# Antibody substitutions against a bacterial DNA-binding protein

The target is a bacterial DNA-binding protein: MLNAFRNYNRSNLLEVPKIKDLIYEIRGEQVMLDSDLALAYEVETRRINEAVARNKNKFPERFSWILTEDDLLNLRSQFATSSLKNNYGGRRYDIRVFTEQGVAMLATILKSKTAIEISIHIMDAFVTM

The starting Fv has heavy (HC) and light (LC) chains, each numbered sequentially: VH: QVQLTESGPGLVAPSQSLSITCTVSGFSLSGYSMHWVRQPPGKGLEWLVVIPALGETNYNSALKSRLSISKDNSKSQVFLKMNSLQTDDTAMYYCARGELMDYWGQGTTLTVSS VL: DIELTQSPATLSVTPGDSVSLSCRASQSVDHYLHWYQQKSHESPRLLIKYADDLESGIPSRFSGSGSGTDFTLSINSVETEDFGMYFCQQDESDPLTFGGGTKLEIK

A model of the two together, with the target as the first chain:
């Protein structure tokens, strides 16, 4: 698993221990990837990034940012010899990450019953870190 | 505070190559996608290429054989090269930031004249 | 390629009029349609993203609506600084494409 693309089943992803495997440390902050959040919330990654773009005033850089090449290098050091591979289709070439505060803010925007339930599990995963 | 500035040769003869530079400030080039878009005089906008922060460059297929894009994050510069220039490549050339193209440079005019 | 057809090509109005500009896509672009303004001798400026989301710093007299293939940019009570070109742009699929533009001019 760690030497390949992340390919989690959603039902496995909803458990707090599995969500913790998707929390990384970048720039001294615990973060989750937009694609992993999209999988958890059962939306396309574009919907996550659209939510941020529609609500920029609610996402200061300390809540969410676009990964740089240096960030990606840091991320690789958290997987043995494996590296994160970009899964963009179409024009979605950037990877956005969210801190615990960023995910909390995203949860207030996504407001579906599913999003609320998933956000609680994600927050529990951040707290146990 | 975000600024994008294009610079290029201005006038070029047909069949020669173009090199244009986009210099950015107020943000980290390593964290954003960058686009090139052109506008022939009195006409609409044509998307040319995007170079993402991470991942693979994507070219307009109609022009792919003649275009290449690169960047130097340490110099905050994005470079567009276009080969085999024709008179209908005469246009204003813009760089634009991000997937939404929320900031544009002032543009640089290229005239291809025999 | 997704073709975006803007109409009318030119719209002549008096300041204070309210106007609507049309953009029609050759196939669905969902919400992934954006509007740009280009004044004479200036670069394009993002006005509206995702069909209906007004960009920060853009006056509230501008609004957008639509989804799928039919989109509208509305300007309530046109001001003199609003004259210029308006382009729609889609990023649903590659290549990114722009409409041919609508020229908003003084009557």
């Amino acid at each position: 698993m760690l030497n390949a693309f992340r390919n989690y089943n959603r039902s496995n992803l909803l458990e707090v221990p599995k969500i913790k495997d998707l929390i990384y440390e970048i720039r001294g902050e615990q973060v989750m990837l937009d694609s992993d959040l999209a999988l958890a919330y059962e939306v396309e990654t574009r919907r996550i990034n659209e939510a941020v773009a529609r609500n920029k005033n609610k996402f200061p850089e300390r809540f969410s940012w676009i990964l740089t090449e240096d960030d990606l290098l840091n991320l690789r050091s958290q997987f043995a010899t494996s590296s994160l591979k970009n899964n963009y289709g179409g024009r979605r070439y950037d990877i956005r990450v969210f801190t615990e505060q960023g995910v909390a803010m995203l949860a207030t925007i996504l407001k579906s019953k599913t999003a609320i339930e998933i956000s609680i599990h994600i927050m529990d995963a951040f707290v146990t870190m | 505070q975000v600024q994008l500035t294009e610079s290029g040769p201005g006038l070029v003869a047909p069949s020669q190559s173009l090199s244009i530079t986009c210099t950015v400030s107020g943000f980290s080039l390593s964290g954003y996608s960058m686009h090139w878009v052109r506008q022939p005089p009195g006409k609409g906008l044509e998307w040319l290429v995007v170079i993402p922060a991470l991942g693979e460059t994507n070219y307009n297929s109609a022009l792919k054989s003649r275009l290449s894009i690169s960047k130097d994050n340490s110099k905050s510069q994005v470079f567009l090269k276009m080969n085999s220039l024709q008179t209908d490549d005469t246009a204003m050339y813009y760089c634009a930031r991000g997937e939404l193209m929320d900031y544009w440079g002032q543009g640089t005019t290229l005239t291809v004249s025999s | 390629d997704i073709e975006l057809t803007q109409s009318p090509a030119t719209l002549s109005v008096t300041p204070g009029d309210s106007v609507s500009l049309s953009c029609r896509a050759s196939q669905s672009v969902d919400h992934y349609l954006h509007w740009y303004q280009q004044k004479s001798h200036e670069s394009p400026r993002l006005l509206i993203k995702y069909a209906d989301d007004l960009e920060s710093g853009i006056p509230s007299r501008f609004s957008g609506s639509g989804s799928g293939t039919d989109f509208t940019l509305s300007i309530n009570s046109v001001e003199t600084e609003d004259f210029g070109m308006y382009f729609c742009q889609q990023d649903e699929s590659d290549p990114l494409t722009f409409g041919g533009g609508t020229k908003l001019e003084i009557k």

All structures and binding outcomes here are computed, and none has been tested experimentally.

## LC CDR2 and target Arg54

What does LC Asp52Tyr do to a position that forms a salt bridge with target Arg54?

Predicted affinity is essentially unchanged, so Asp stays. The tyrosine hydrogen-bonds to Arg54 and lies against it, which may offset the lost charge pairing, while a few contacts with target Ala53 and Arg91 disappear elsewhere.

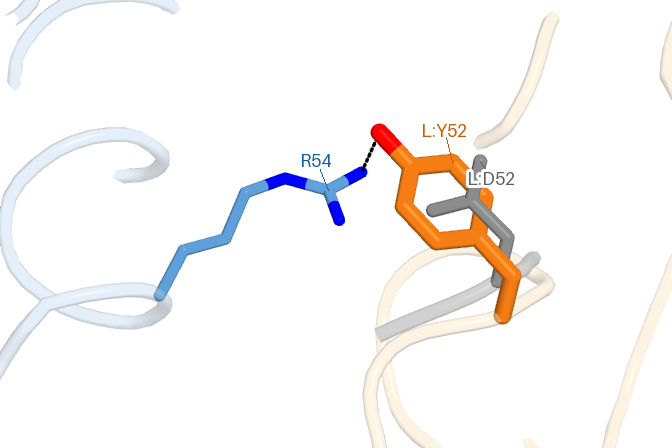
LC Asp52Tyr beside target Arg54, with the old side chain gray, the new one orange and the target blue. Dashes in these pictures mark polar contacts in a single prediction; the text goes by what most predictions agree on, which may be fewer bonds.

## The loops around target Arg46 and Asp94

LC Tyr32 rests against target Arg46, and LC Leu96 against target Arg91. How does LC Tyr32Leu/Leu96Ile fare?

Computed binding goes down sharply, and no reliable complex emerges. Leucine lacks the flat ring that can stack on arginine, a plausible cost, though Ile96 could also contribute.

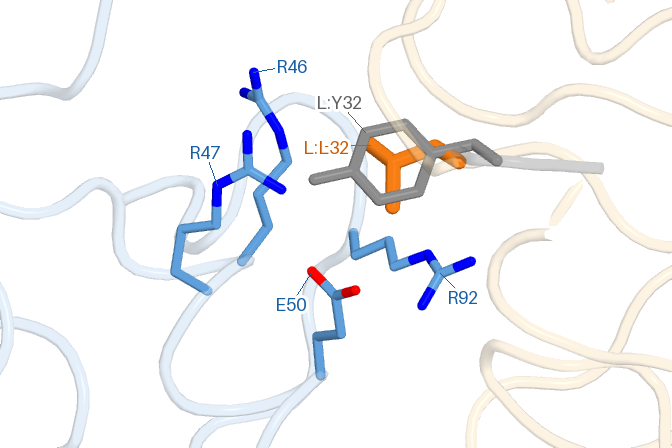
LC Tyr32Leu with target Arg46, Arg47, Glu50 and Arg92.

In HC CDR3, Glu99 hydrogen-bonds to the backbone of target Asp94, close to its like charge, and Leu100 grazes target Ala53. What follows from HC Glu99Asp/Leu100His?

Predicted affinity decreases steeply, leaving the binding geometry uncertain. The shorter Asp may not reach the backbone, or histidine may fit poorly.

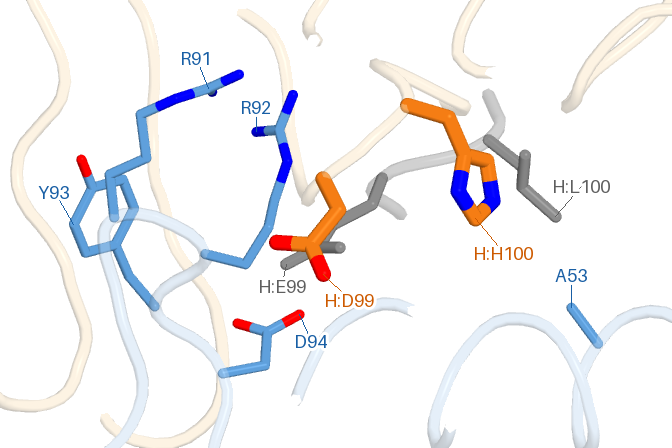
HC Glu99Asp/Leu100His with target Ala53 and Arg91 through Asp94.

What if LC Tyr32Leu, at the Arg46 contact, accompanies HC Gly31Ser, where glycine brushes target Ile66, Leu67 and Thr68?

The variant suffers a large drop in computed binding and cannot be placed with confidence. Both variants with Leu32 fare alike, casting suspicion on the leucine without isolating it.

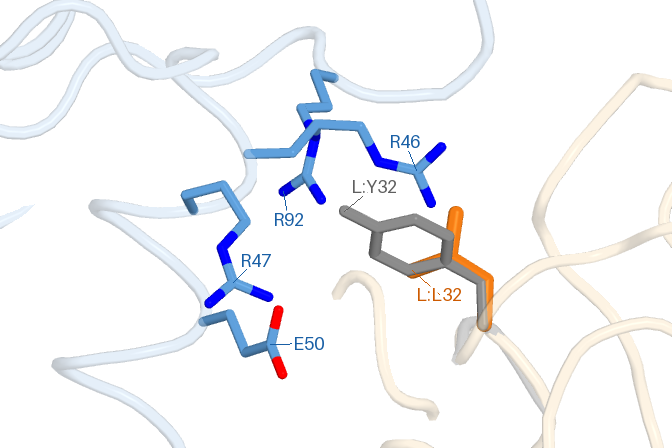
LC Tyr32Leu, overlaid on the earlier design's pose, with target Arg46, Arg47, Glu50 and Arg92.

HC Glu99 meets target Asp94, while LC Glu92 forms a salt bridge with target Arg46 and a backbone hydrogen bond with target Arg91. How about HC Glu99His/LC Glu92Asp?

Predicted affinity decreases greatly, with no dependable structure. Histidine removes a possible charge repulsion but may sacrifice the hydrogen bond, and Asp92 may fall short of Arg46.

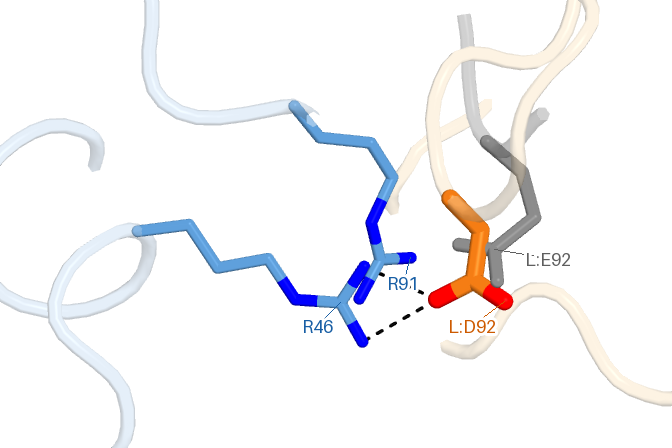
LC Glu92Asp with target Arg46 and Arg91.

What happens with LC Tyr32Phe alone, which removes just the hydroxyl from the ring against target Arg46?

Computed binding goes down, less severely than in the paired variants, and the pose is again uncertain. A plain benzene ring seems insufficient, suggesting that extra reach or a polar group matters here.

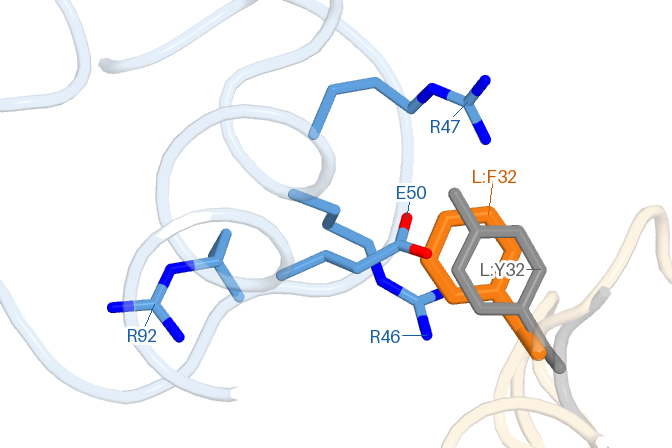
LC Tyr32Phe with target Arg46, Arg47, Glu50 and Arg92.

HC Gly31 lightly touches target Ile66 through Thr68, as HC Leu100 does target Ala53. What comes of HC Gly31Asp/Leu100Met?

A large decrease in predicted affinity follows, without a trustworthy complex. Such faint contacts do not explain it, although either residue might help shape its loop.

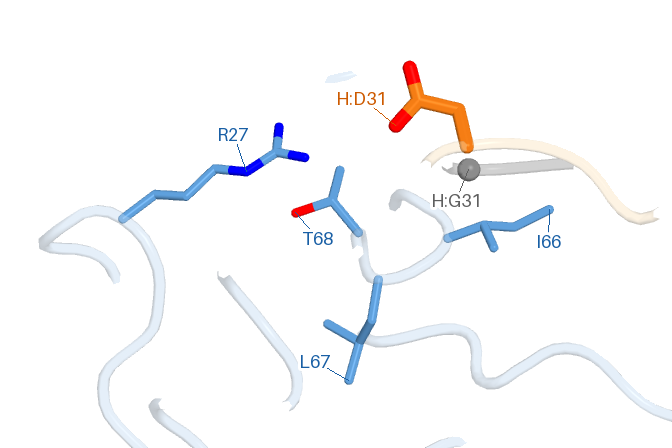
HC Gly31Asp with target Arg27, Ile66, Leu67 and Thr68.

HC Glu56 skims target Tyr93, and LC Tyr32 leans on target Arg46. Where does HC Glu56Asn/LC Tyr32Trp lead?

Predicted affinity increases, making this the best design so far. Trp32 spans target Arg46, Arg47 and Glu50, while Asn56 only grazes target Gly89 through Arg91. LC His31 gains a hydrogen bond to Arg47 and LC Asp94 a salt bridge with target Arg92, though some contacts with target Thr68 and Arg91 fade. A broad ring with a polar NH would fit the results for Leu and Phe, but Asn56 may share the credit.

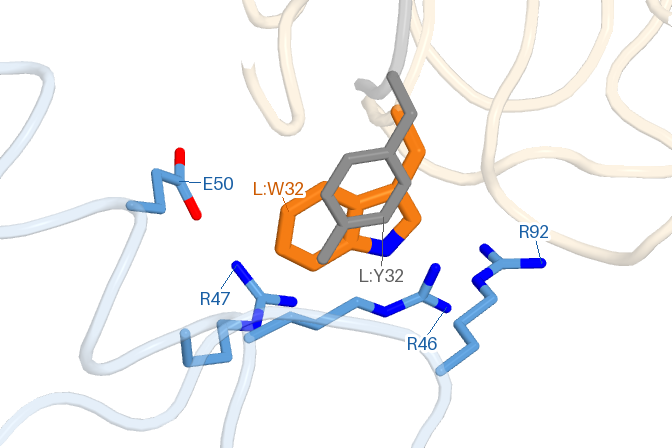
LC Tyr32Trp with target Arg46, Arg47, Glu50 and Arg92.

In this new design, HC Glu99 contacts target Tyr93 and Asp94, and LC Asp91 makes backbone hydrogen bonds with target Arg46 and Arg92. What is the effect of HC Glu99Asp/LC Asp91Leu?

Computed binding goes down heavily, and no convincing pose remains. Leucine probably suits these arginine-rich surroundings poorly. Every variant replacing Glu99 also loses predicted affinity, though always alongside another substitution.

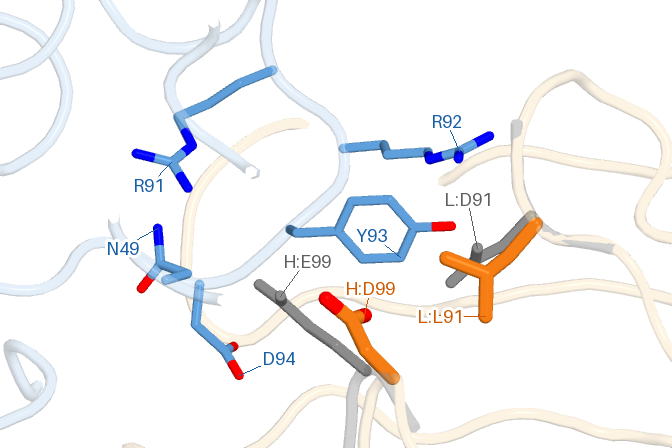
HC Glu99Asp/LC Asp91Leu, overlaid on the earlier design's pose, with target Asn49 and Arg91 through Asp94.

## HC CDR2 and its surroundings

How does HC Tyr32His/Leu54Ile compare, given that Tyr32 just reaches target Asp94 and Leu54 sits against target Leu72 and Ile95?

Computed binding goes up, and both substitutions join the best design so far. His32 remains marginal to Asp94, whereas Ile54 lies along target Leu67, Thr68, Glu69 and Leu72. HC Asp102 also regains a salt bridge with target Lys56. The branched isoleucine may fit this partly hydrophobic patch better, but its effect cannot be separated from that of His32.

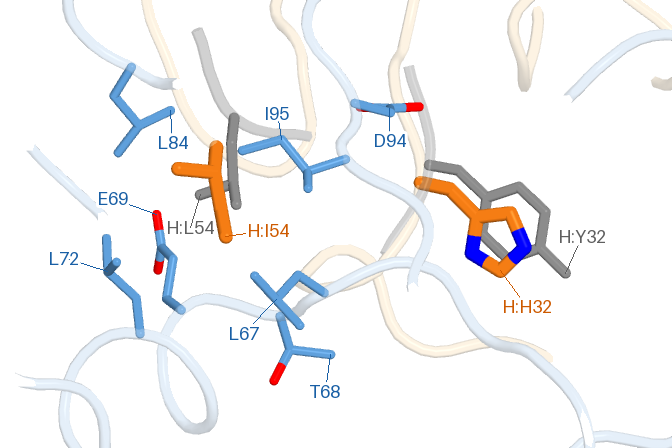
HC Tyr32His/Leu54Ile with target Leu67, Thr68, Glu69, Leu72, Leu84, Asp94 and Ile95.

HC Ser28 has no lasting target contact, and HC Val50 only brushes target Arg91. What about HC Ser28Pro/Val50Leu?

Predicted affinity holds about level, and neither substitution is kept. Pro28 makes no steady contact either. The longer Leu50 reaches target Arg92, apparently to little advantage.

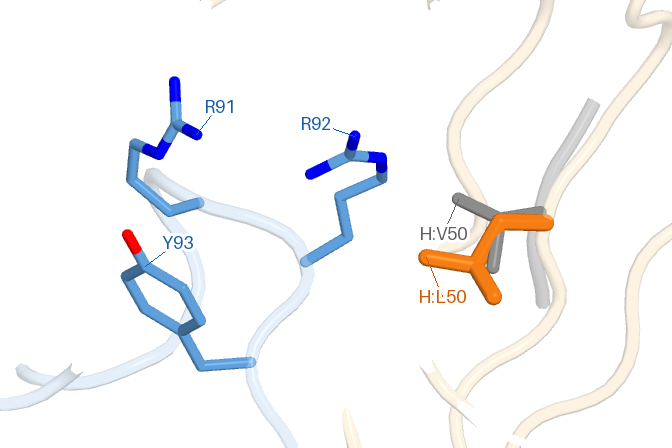
HC Val50Leu with target Arg91, Arg92 and Tyr93.

What does HC Pro52Gly do, where the proline has only a glancing contact with target Asp94?

Predicted affinity increases, so glycine is carried forward. Its contact with Asp94 is equally faint, and HC Ile54 loses touch with target Leu67, so the contacts do not explain the gain. A more flexible backbone may let the loop settle more comfortably.

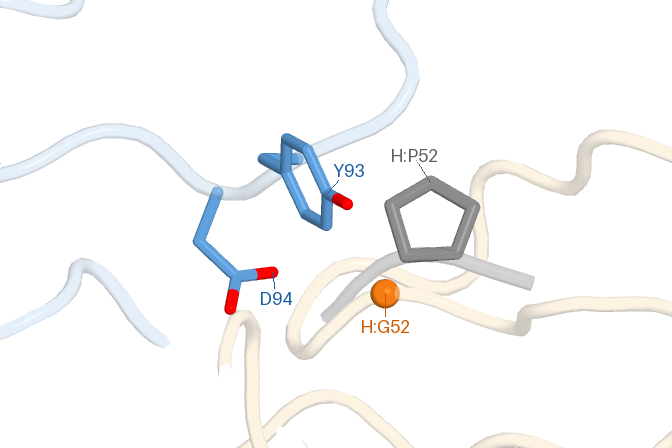
HC Pro52Gly with target Tyr93 and Asp94.

Neither HC Val50 nor HC Asn58 now touches the target consistently. What results from HC Val50Leu/Asn58Asp?

Computed binding hardly moves, and the pair is set aside. Leu50 meets target Arg92, and Asp58 rests against target Arg91 and Arg92. LC Glu92 loses its backbone hydrogen bond with target Arg46, perhaps cancelling any benefit.

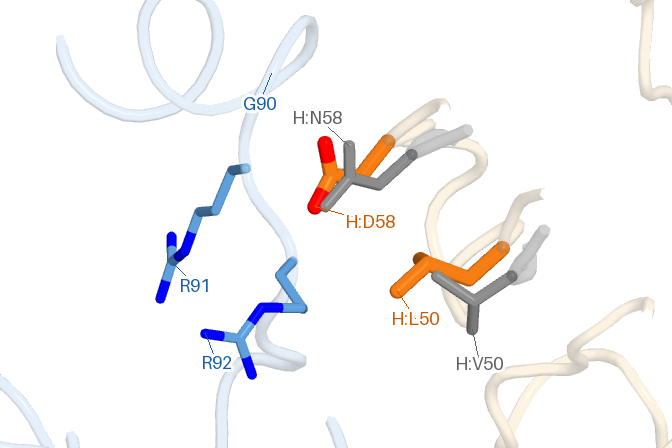
HC Val50Leu/Asn58Asp with target Gly90, Arg91 and Arg92.

HC Ala53 makes a backbone hydrogen bond with target Asp94, and LC Asp52 a salt bridge with target Arg54. How does HC Ala53Tyr/LC Asp52Glu turn out?

Predicted affinity decreases markedly, and the complex cannot be modelled reliably. A bulky ring may crowd the close approach to Asp94. Since LC position 52 earlier tolerated tyrosine, Tyr53 is the likelier cause, though this remains unproven.

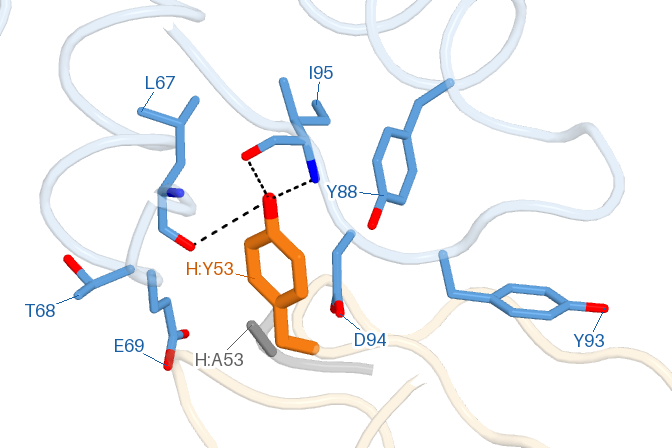
HC Ala53Tyr with target Leu67, Thr68, Glu69, Tyr88, Tyr93, Asp94 and Ile95.

And HC Asn58Asp by itself, at a position with no steady target contact?

Computed binding stays much the same, so Asn remains. Asp58 forms a salt bridge with target Arg91 and lies against target Tyr93. The cost of stripping water from the charges may consume what the pairing provides.

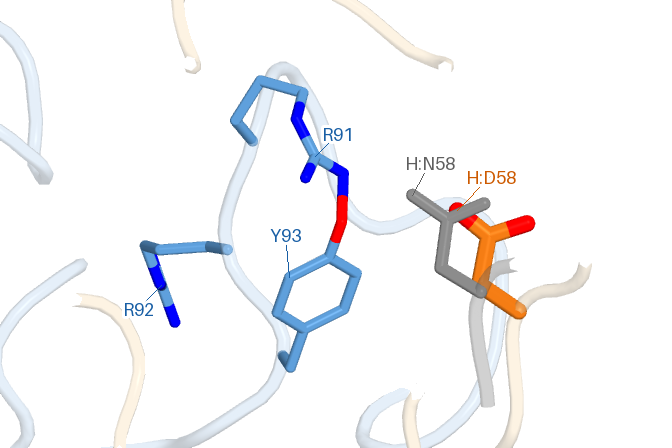
HC Asn58Asp with target Arg91, Arg92 and Tyr93.

## The whole interface

The best design overall carries HC Tyr32His/Pro52Gly/Leu54Ile/Glu56Asn and LC Tyr32Trp. Its interface is confidently modelled, and its predicted affinity is far above that of the start.

Its sequence is: VH: QVQLTESGPGLVAPSQSLSITCTVSGFSLSGHSMHWVRQPPGKGLEWLVVIGAIGNTNYNSALKSRLSISKDNSKSQVFLKMNSLQTDDTAMYYCARGELMDYWGQGTTLTVSS VL: DIELTQSPATLSVTPGDSVSLSCRASQSVDHWLHWYQQKSHESPRLLIKYADDLESGIPSRFSGSGSGTDFTLSINSVETEDFGMYFCQQDESDPLTFGGGTKLEIK

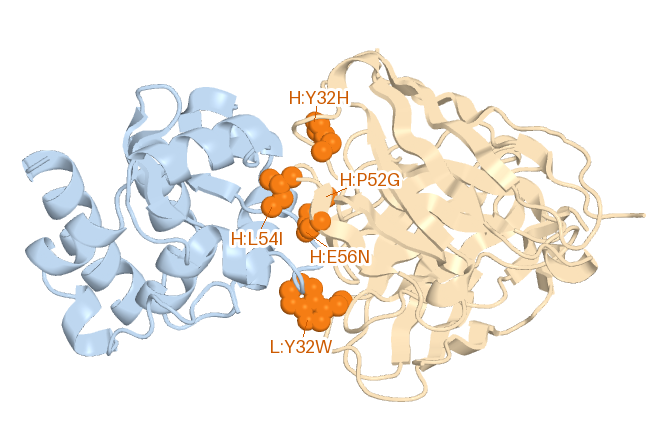
The final complex, with the target pale blue, the binder pale orange and side chains that differ from the start as orange spheres.

What does this target want from a binder?

On its charged helical face, the predictions favor broad aromatic rings bearing polar groups, bordered by acidic residues. LC Trp32 covers target Arg46, Arg47 and Glu50, supported by LC His31, and LC Tyr50 covers target Glu50, Ala53 and Arg54. LC Asp30, LC Asp52 and HC Asp102 pair with target Arg47, Arg54 and Lys56, respectively, while LC Asp91 and Glu92 make backbone hydrogen bonds with Arg46.

Around the target's loops, the predictions favor a compact, flexible HC CDR2, with Gly52, a small Ala53 hydrogen-bonding through the backbone to target Asp94, and a hydrophobic Ile54 against target Thr68, Leu72 and Tyr88. HC Glu99 belongs beside target Tyr93.

They disfavor Phe at LC position 32. On the weaker evidence of paired substitutions, they also argue against Leu there, bulk at HC position 53, and replacing HC Gly31, Glu99 or Leu100, or LC Asp91 or Glu92. Extra contacts with target Arg91 and Arg92 from HC positions 50 and 58 bring no clear predicted gain.